Reshaping a minibinder for a Mycoplasma EIIA protein

The starting design is a helical minibinder of 65 residues that rests its second and third helices against the target, the ascorbate-specific PTS system EIIA component of Mycoplasma pneumoniae.

Target sequence: MTKLDFKAVLKQHHTVRLHQTAQDWKQAIQLCIHPLIAAKLVQPAYFDDILKSVAQYGPYFIIAENVAMPHAQNNGTVQQNCFSLVTLKEPVYFDNDPRPVRLLIGLAATSAAIHTTEALPQIAALVEDTQVVKDLLDCCDETSLFAVIDRVNLHKYLT

Starting design: MISKEKLLKLGKEGQEKYPSFFGFLEIDKSENPEEYVEENSEEVKLVFKMVYALFPDFREKYEKE

Predicted complex (target, then binder):
């Protein structure tokens, strides 16, 4: 079986956006999810589902220093497993939360098993090293971005 | 590295604190949580490894308990 590949999905669907500007956290999430909607990988309601989750639970998807991973459960809104990657020129903050966010990795998985065993492992491997996150934030083009990604063993947590 | 009893306790607490990771496991919905952890031990251990690597507060709690 072909496993989900973080880098290949980003390239195939053109879902990388570097050094973007967002007025607030909603706009930052929109920057992450809009490319997935435009490529028809998720339905527009997927964005609404993420906003509902933040309203209910707060920013539960801040997973590392400067890193958020916007996602929701698949309620019929995820058409293909996919990722997006957005870096911001300036950090955004969630309401009543002092943690800055400049790197957002959008995630949509068709099943909980794929989320846990294929998607999360690659994202966790990528962002667990703060120097890798700093290098990703400094990238001005996709060539340099993918060179940084290539230095990381994204299979560290895959079986 | 971690007993099944400690793994179950941290997994239940993790579903509340780290729902991006533990929220896709069904520990609390299982009729027999210890059996669930045994039968799904590789997936549960995977989630613990990732959360242990990413969250300092999780590491502190795991090591104290």
């Amino acid at each position: 079986m072909t496993k989900l590949d973080f880098k290949a999905v980003l390239k195939q669907h053109h879902t990388v956006r570097l050094h973007q500007t967002a007025q607030d956290w909603k706009q930052a999430i929109q920057l992450c999810i809009h490319p997935l909607i435009a490529a028809k990988l998720v339905q527009p309601a997927y964005f609404d589902d993420i906003l509902k989750s933040v309203a209910q639970y707060g920013p539960y998807f801040i997973i590392a220093e400067n890193v958020a991973m916007p996602h929701a459960q698949n309620n019929g809104t995820v058409q293909q497993n996919c990722f997006s990657l957005v870096t911001l020129k300036e950090p955004v903050y969630f309401d009543n939360d002092p943690r800055p966010v400049r790197l957002l990795i959008g995630l949509a998985a068709t099943s909980a098993a794929i989320h846990t065993t294929e998607a999360l492992p690659q994202i966790a491997a990528l962002v667990e090293d703060t120097q890798v996150v700093k290098d990703l934030l400094d990238c001005c083009d996709e060539t340099s971005l993918f060179a940084v990604i290539d230095r990381v063993n994204l299979h560290k947590y895959l079986t | 590295m971690i007993s099944k009893e400690k793994l179950l306790k941290l997994g239940k607490e993790g579903q509340e604190k780290y729902p991006s990771f533990f929220g896709f496991l069904e520990i609390d919905k299982s009729e027999n949580p210890e059996e669930y952890v045994e039968e799904n031990s590789e997936e549960v251990k995977l989630v613990f490894k990732m959360v242990y690597a990413l969250f300092p507060d999780f590491r502190e709690k795991y090591e104290k308990e």

Around the binder's second helix, Pro19 leans on target Tyr60, Ser20 hydrogen-bonds to target Tyr60 and His115, Phe21 meets target Ile63 and Leu120, and Phe24 lies against a partly polar patch. The third helix lays Leu46, Met50 and Leu54 along a mostly nonpolar surface, and Phe55 follows in a loop.

All structures here are modelled, and every verdict on binding is a prediction from them, not a measurement. Each variant edits the best binder so far, called the incumbent, and is compared with it.

What happens when the third helix takes Leu46Trp, Met50His, Ala53Val and Leu54Val? On the target, Leu46 touches Thr117 and Tyr157; Met50 touches Leu120, Pro121, Ala124 and Tyr157; Ala53 grazes Glu128 and Tyr157; and Leu54 covers Ala124, Val127 and Glu128. Predicted affinity is far lower, and the binder has no reliable placement. A polar histidine and a bulky tryptophan may both suit this surface badly, though no single edit can be blamed.

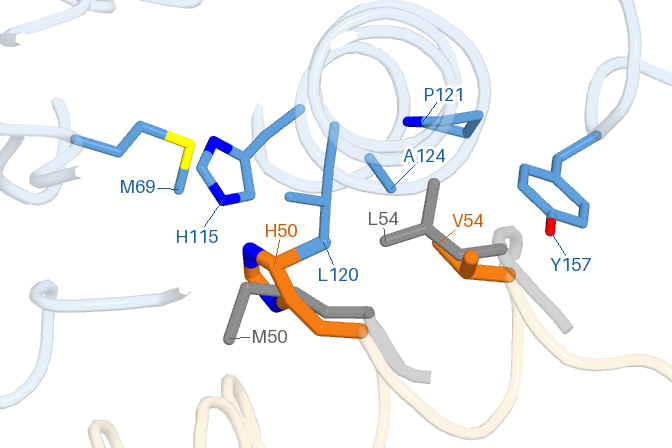
Leu54Val and Met50His near target Leu120, Pro121, Ala124 and Tyr157, with the old binder laid onto the new pose, old side chains gray, new ones orange and target residues blue. Here and below, any dashes link polar atoms that lie close in one sampled model; the text follows the consensus of the predictions, so the two can differ.

How does the design respond to Ser20Ala with Met50Leu? Ser20 hydrogen-bonds to the backbone of target Tyr60, and Met50 sits amid the nonpolar patch. The pair is predicted to be harmless but no help, so the incumbent stays. Leu50 keeps all of methionine's partners, suggesting that an aliphatic side chain of similar size fits. Ala20 loses the Tyr60 bond but retains its backbone bond to target His115, while binder Leu46 slips off target Tyr157.

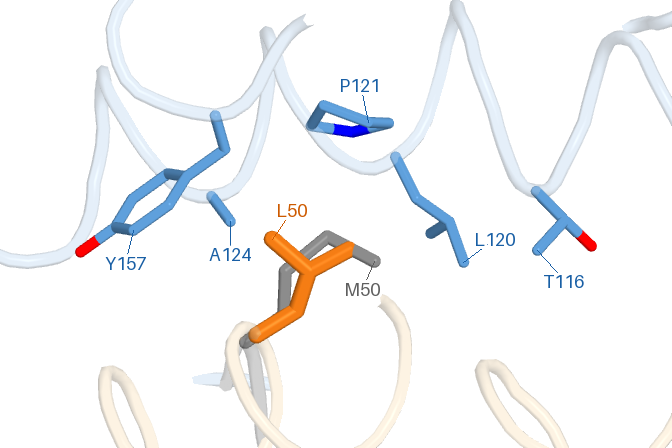
Met50Leu beside target Leu120, Pro121, Ala124 and Tyr157.

What of Pro19Tyr and Leu54Lys, which replace the proline on target Tyr60 and the leucine on target Ala124, Val127 and Glu128? This variant is a much poorer predicted binder, with no trustworthy pose. Lysine might in principle pair with the glutamate, but it would also bring charge to nonpolar neighbors. The larger residue at 19 could equally be responsible.

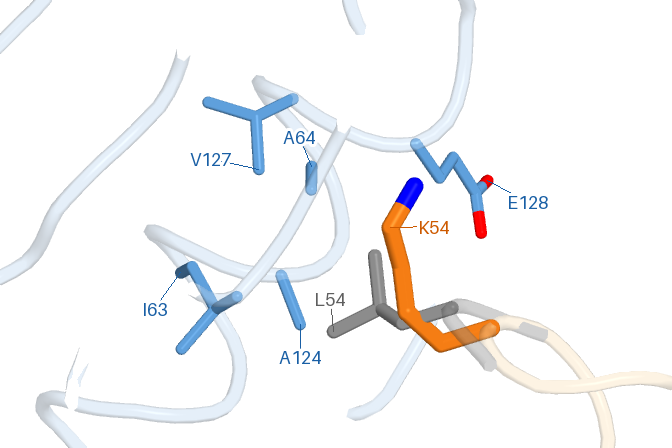
Leu54Lys near target Ile63, Ala124, Val127 and Glu128.

What follows from Glu16Arg, Phe24Gly, Leu46Ile and Arg59Lys? Phe24 lies against target His71, Gln73, Ala112 and His115, Leu46 against target Thr117 and Tyr157, and the other two make no lasting contact. Predicted affinity is about unchanged, and the edits are not kept. Gly24 only brushes target Ala112 and Thr116, while Ile46 meets target Tyr157 and Thr159. Binder Ala53 gains target Glu128 as Pro19 and Glu43 lose their contacts. The ring seems dispensable here, perhaps because the new packing compensates.

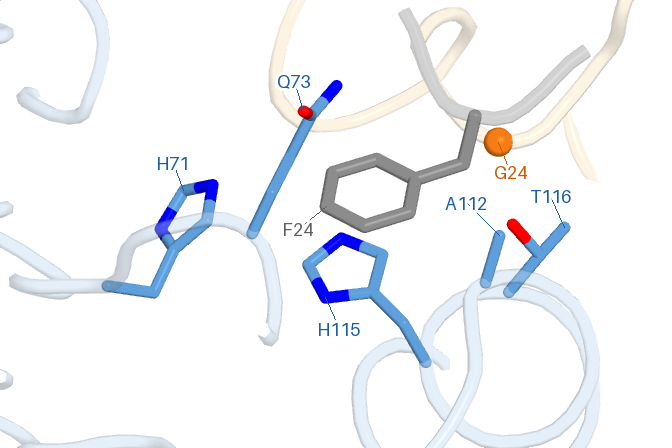
Phe24Gly beside target His71, Gln73, Ala112 and His115.

Where do Glu43Leu, Met50His, Leu54Tyr and Phe55Val lead? Glu43 touches target Thr117, Met50 and Leu54 share target Ala124, and Phe55 rests on target Ile63. Together the edits are predicted to be very harmful, leaving no dependable model of the complex. Histidine at 50 is again a suspect, but again it arrives with a change at 54, so their effects cannot be separated.

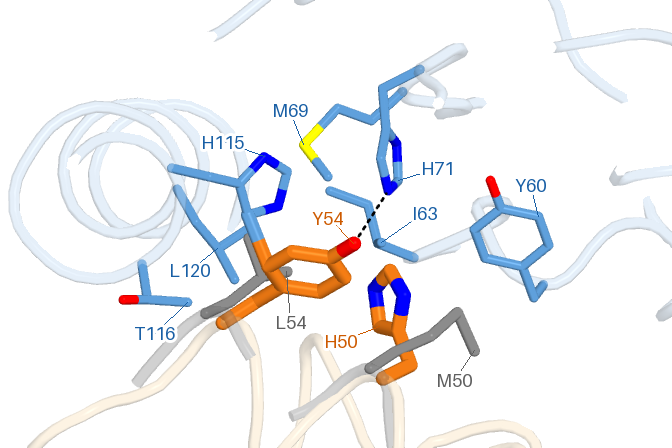
Leu54Tyr and Met50His, with the old binder laid onto the new pose, near target Tyr60, Ile63, His71, His115 and Leu120.

How do Phe24Val and Met50Tyr fare, shrinking the residue on target His71 and His115 while enlarging the one on target Leu120 and Pro121? Predicted affinity is much lower, and the binder's position is uncertain. Since a variant with glycine at 24 is tolerated, suspicion falls more on Tyr50, whose rigid ring may not fit where a flexible methionine does.

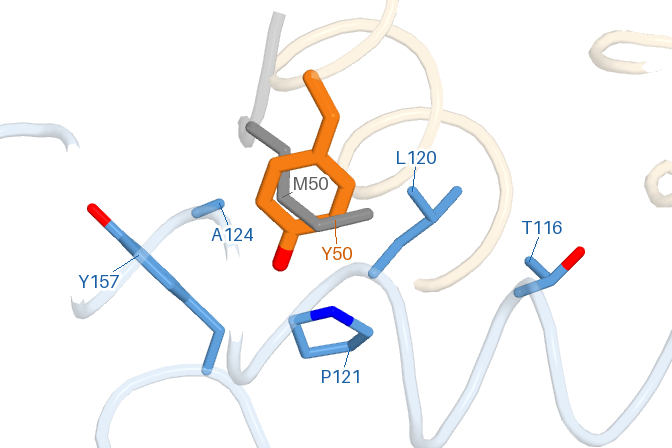
Met50Tyr among target Leu120, Pro121, Ala124 and Tyr157.

What comes of Ile2Leu, Met50Pro and Phe55Tyr? Ile2 has no steady partner, Met50 covers the patch around target Pro121, and Phe55 touches target Ile63. The result is a poorer predicted binder. Tyr55 keeps that contact and adds a hydrogen bond to the Ile63 backbone, but Pro50 merely skims target Ala124 and Tyr157. Other contacts rearrange, with binder Glu43 and Leu46 both leaving target Thr117. Proline is short and disrupts helices, which probably outweighs the added bond.

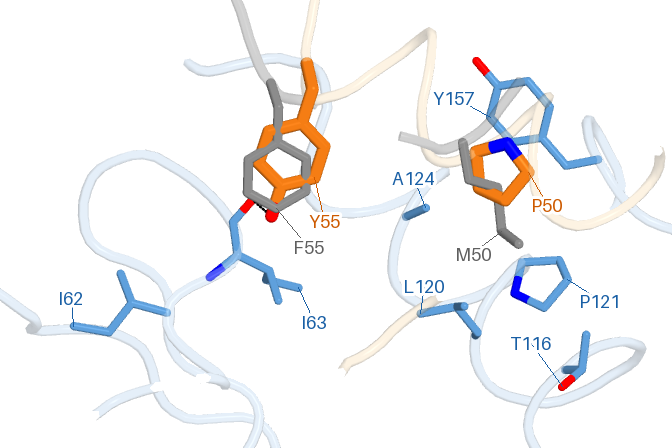
Met50Pro and Phe55Tyr with target Ile63, Leu120, Ala124 and Tyr157.

What do Gly23Asn and Phe24Leu do, given that Gly23 grazes target Gln73 and Phe24 spans the patch from target His71 to His115? They are predicted to be harmful. Leu24 holds target Ala112 and His115 but gives up His71 and Gln73, which Asn23 scarcely reaches. Lost ring contacts are an incomplete explanation, because Gly24 loses them too. Replacing the small, flexible Gly23 may contribute.

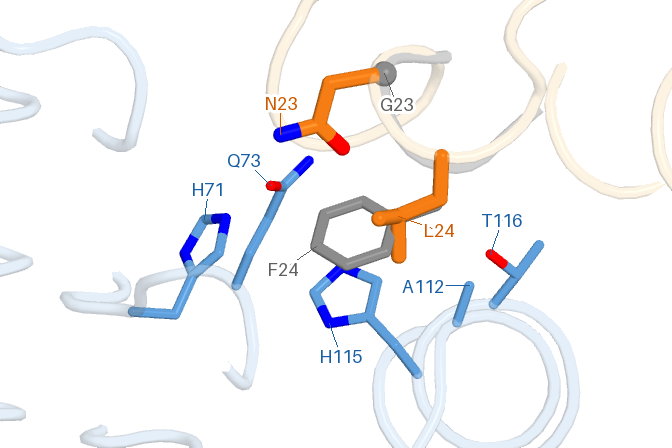
Phe24Leu and Gly23Asn near target His71, Gln73, Ala112 and His115.

How about Gly23Glu, Glu43His and Val47Tyr? Gly23 and Val47 lightly touch target Gln73 and Thr116 respectively, and Glu43 lies on target Thr117. Predicted affinity falls steeply, and no convincing pose emerges. Small residues with light contacts do not necessarily have room to grow, and crowding at 23 or 47 is one plausible cause.

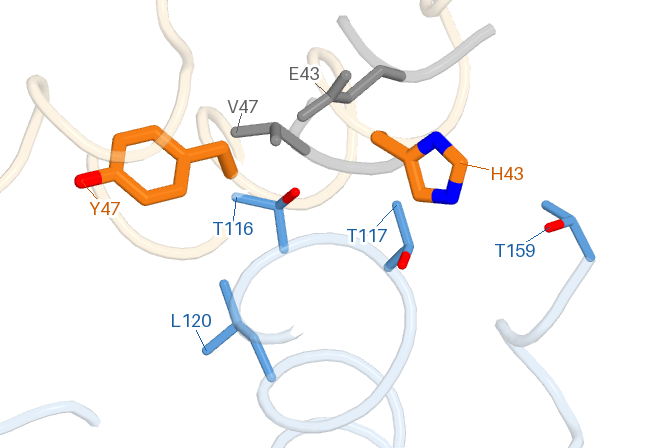
Glu43His and Val47Tyr near target Thr116, Thr117, Leu120 and Thr159.

What is the effect of Phe24Tyr with Phe55Asp, editing the ring beside target His71 and the ring on target Ile63? This variant is a poorer predicted binder. Tyr24 preserves the old contacts, whereas Asp55 has no steady partner. Binder Leu54 also loses target Ala124, and Pro19 loses target Tyr60. Aspartate is the likelier cause, since a short, charged side chain is a poor match for isoleucine.

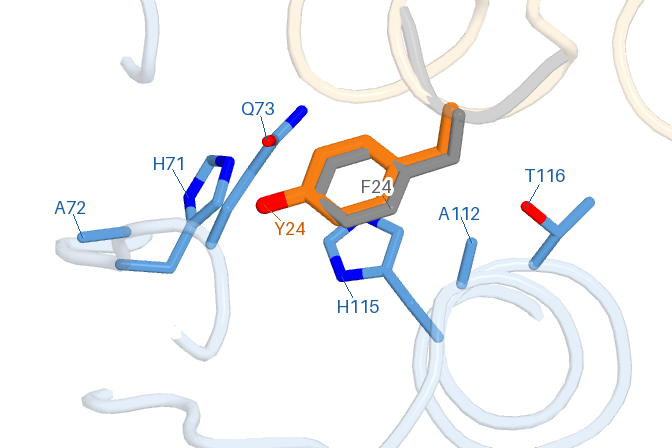
Phe24Tyr beside target His71, Gln73, Ala112 and His115.

And if Phe24Tyr comes with Ser20Ala, pairing the same ring edit with removal of the hydroxyl that bonds to target Tyr60? The combination is predicted to be slightly helpful and becomes the incumbent. Ala20 keeps the backbone bond to target His115, and Tyr24 touches target His71, Gln73, Ala112 and His115. Tyrosine may suit these polar surroundings, but no new hydrogen bond appears, and neither edit is tested alone.

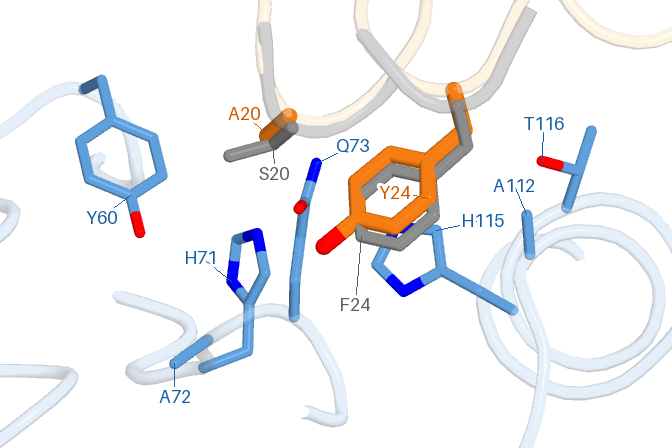
Phe24Tyr and Ser20Ala with target Tyr60, His71, Gln73 and His115.

How does this incumbent take Glu16Lys, Asn40His and Phe55Asp? Of the old residues, only Phe55 steadily touches the target, at Ile63. Predicted affinity is lower. Asp55 again makes no lasting contact, binder Pro19 leaves target Tyr60, and binder Glu43 leaves target Thr116 and Thr117. A repeated loss with different companion edits strengthens the inference that position 55 needs nonpolar packing.

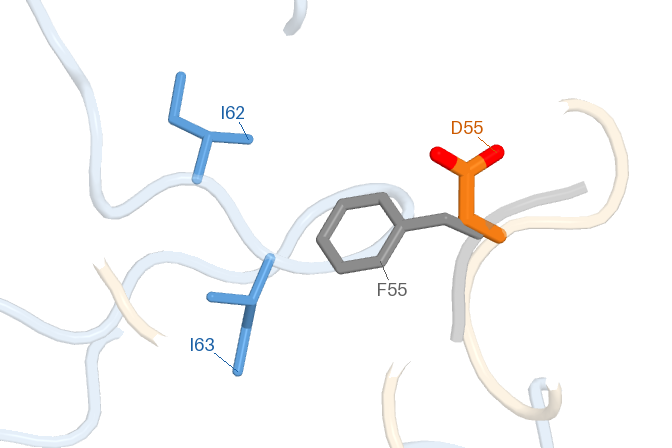
Phe55Asp near target Ile62 and Ile63.

What happens with the smaller side chains of Tyr24Ser and Leu46Val? Tyr24 covers the patch around target His71, and Leu46 bridges target Thr117 and Tyr157. The edits are predicted to be harmful. Ser24 touches target Ala112 and hydrogen-bonds to Thr116, while Val46 hardly reaches target Tyr157 and Thr159. As Gly24 with Ile46 is tolerated in the starting design, weakened packing at 46 may be the important difference.

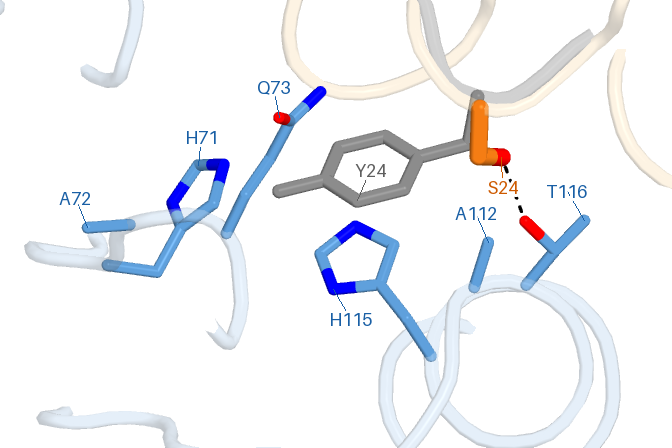
Tyr24Ser beside target His71, Gln73, Ala112, His115 and Thr116.

What do Leu10Ile, Glu16Lys and Met50Leu bring? Leu10 and Glu16 sit in the first helix without steady target contact, while Met50 touches target Leu120, Pro121, Ala124 and Tyr157. Predicted affinity is far higher, and all three edits pass into the new incumbent. Leu50 has the same partners, and Ile10 and Lys16 gain none, so contacts do not explain the gain. Leucine may pack with less loss of flexibility, but it brings no benefit in the earlier pairing with Ser20Ala, so the first-helix edits or the combination may matter.

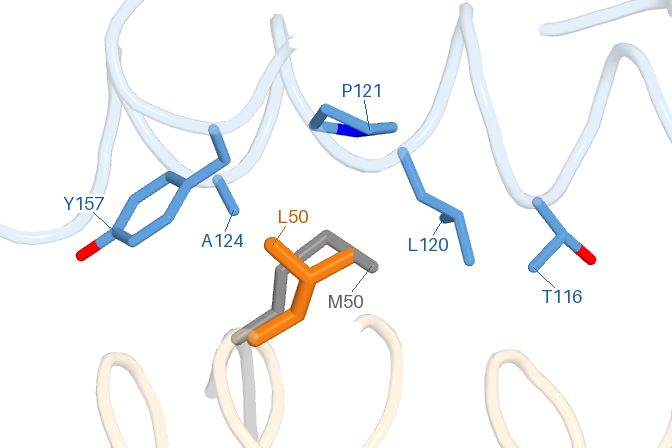
Met50Leu among target Thr116, Leu120, Pro121, Ala124 and Tyr157.

What results from Ser30Val, Phe48Arg, Tyr62Phe and Glu65Gln, all at positions lacking a steady hold on the target? They are predicted to be harmless, with no real gain, and the incumbent stands. The new residues do not engage the target either, which may be why even large changes in chemistry are tolerated.

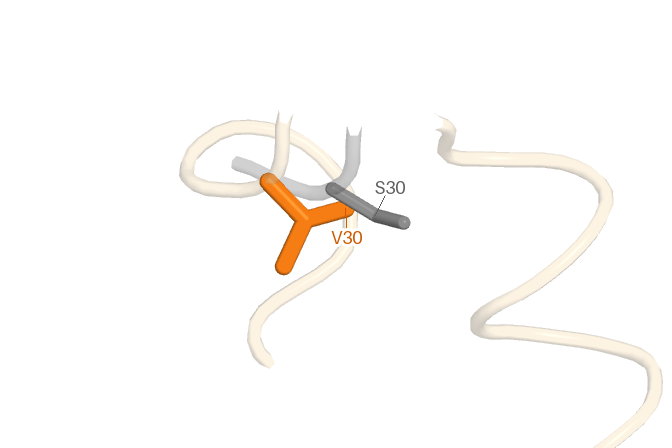
Ser30Val, with no target residue close enough to be drawn.

How do Phe21Tyr, Tyr24Glu and Leu54Asn play out? Phe21 touches target Ile63 and Leu120, Tyr24 the patch around target His71, and Leu54 target Ala124, Val127 and Glu128. The variant is a far poorer predicted binder and cannot be placed with confidence. Each edit makes a packing residue more polar, probably raising the cost of burying it away from water.

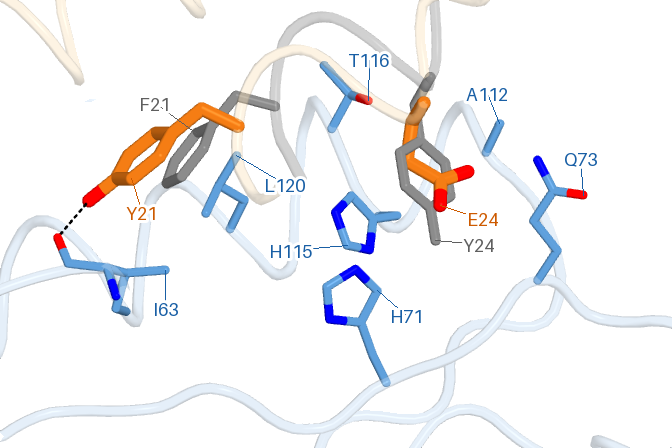
Tyr24Glu and Phe21Tyr near target Ile63, His71, His115 and Leu120.

What comes of Gly11Ala, Leu25Phe, Pro56Glu and Glu60Lys, where none of the old residues steadily contacts the target? This is a better predicted binder, and it becomes the incumbent. Phe25 just brushes target Thr116 and the others still have no steady partner, so contacts explain little. Alanine favors a helix more than glycine does, and a steadier fold is one possible reason, though the credit belongs to the group.

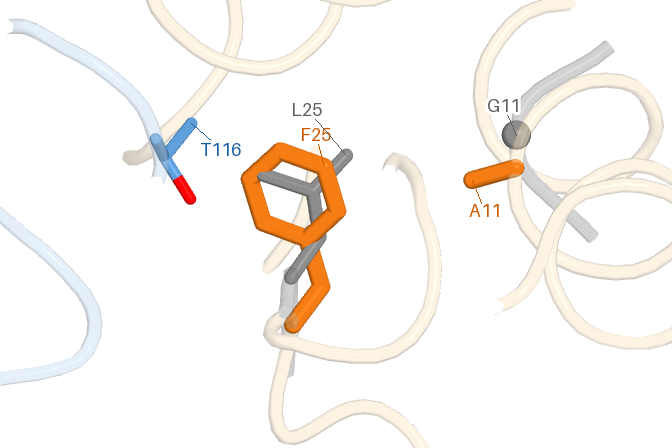
Leu25Phe and Gly11Ala, shown with target Thr116.

That variant is the best overall, with a confidently modelled interface and far higher predicted affinity than the start. It carries Leu10Ile, Gly11Ala, Glu16Lys, Ser20Ala, Phe24Tyr, Leu25Phe, Met50Leu, Pro56Glu and Glu60Lys.

Final design: MISKEKLLKIAKEGQKKYPAFFGYFEIDKSENPEEYVEENSEEVKLVFKLVYALFEDFRKKYEKE

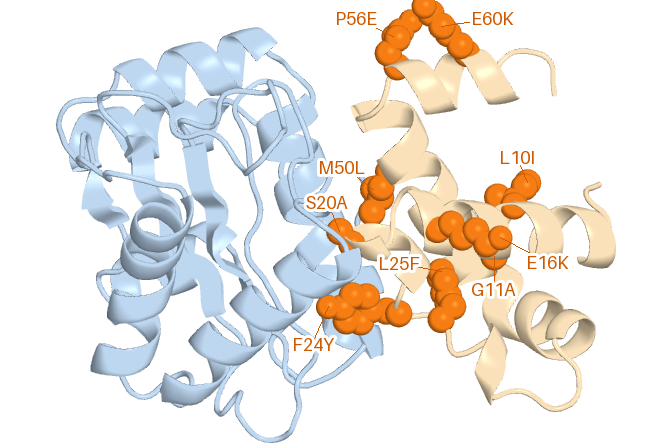
The whole final complex, with the target pale blue, the binder pale orange and side chains that differ from the start as orange spheres.

Against this target, the predictions favor a row of medium-sized nonpolar side chains on the binder's third helix: Leu46 on target Thr117 and Tyr157, Leu50 on target Leu120, Pro121, Ala124 and Tyr157, and Leu54 on target Ala124, Val127 and Glu128. Methionine also serves at 50, and isoleucine appears tolerable at 46. Binder Phe21 and Phe55 add aromatic cover for target Ile63.

Around the second helix, the favored design rests Pro19 and Ala20 on target Tyr60 and keeps a backbone hydrogen bond from position 20 to target His115, with no need for the serine hydroxyl. Tyr24 fits the patch around target His71, although a ring there is not always required. Edits away from the interface are also worth exploring, since they feature in both of the larger predicted gains.

The predictions disfavor variants with histidine, tyrosine or proline at 50, aspartate at 55, replacements for Leu54, or larger residues at 23 and 47. Because these edits all come with others, they are warnings rather than isolated effects. In general, the predictions favor preserving nonpolar packing over trading it for a new hydrogen bond.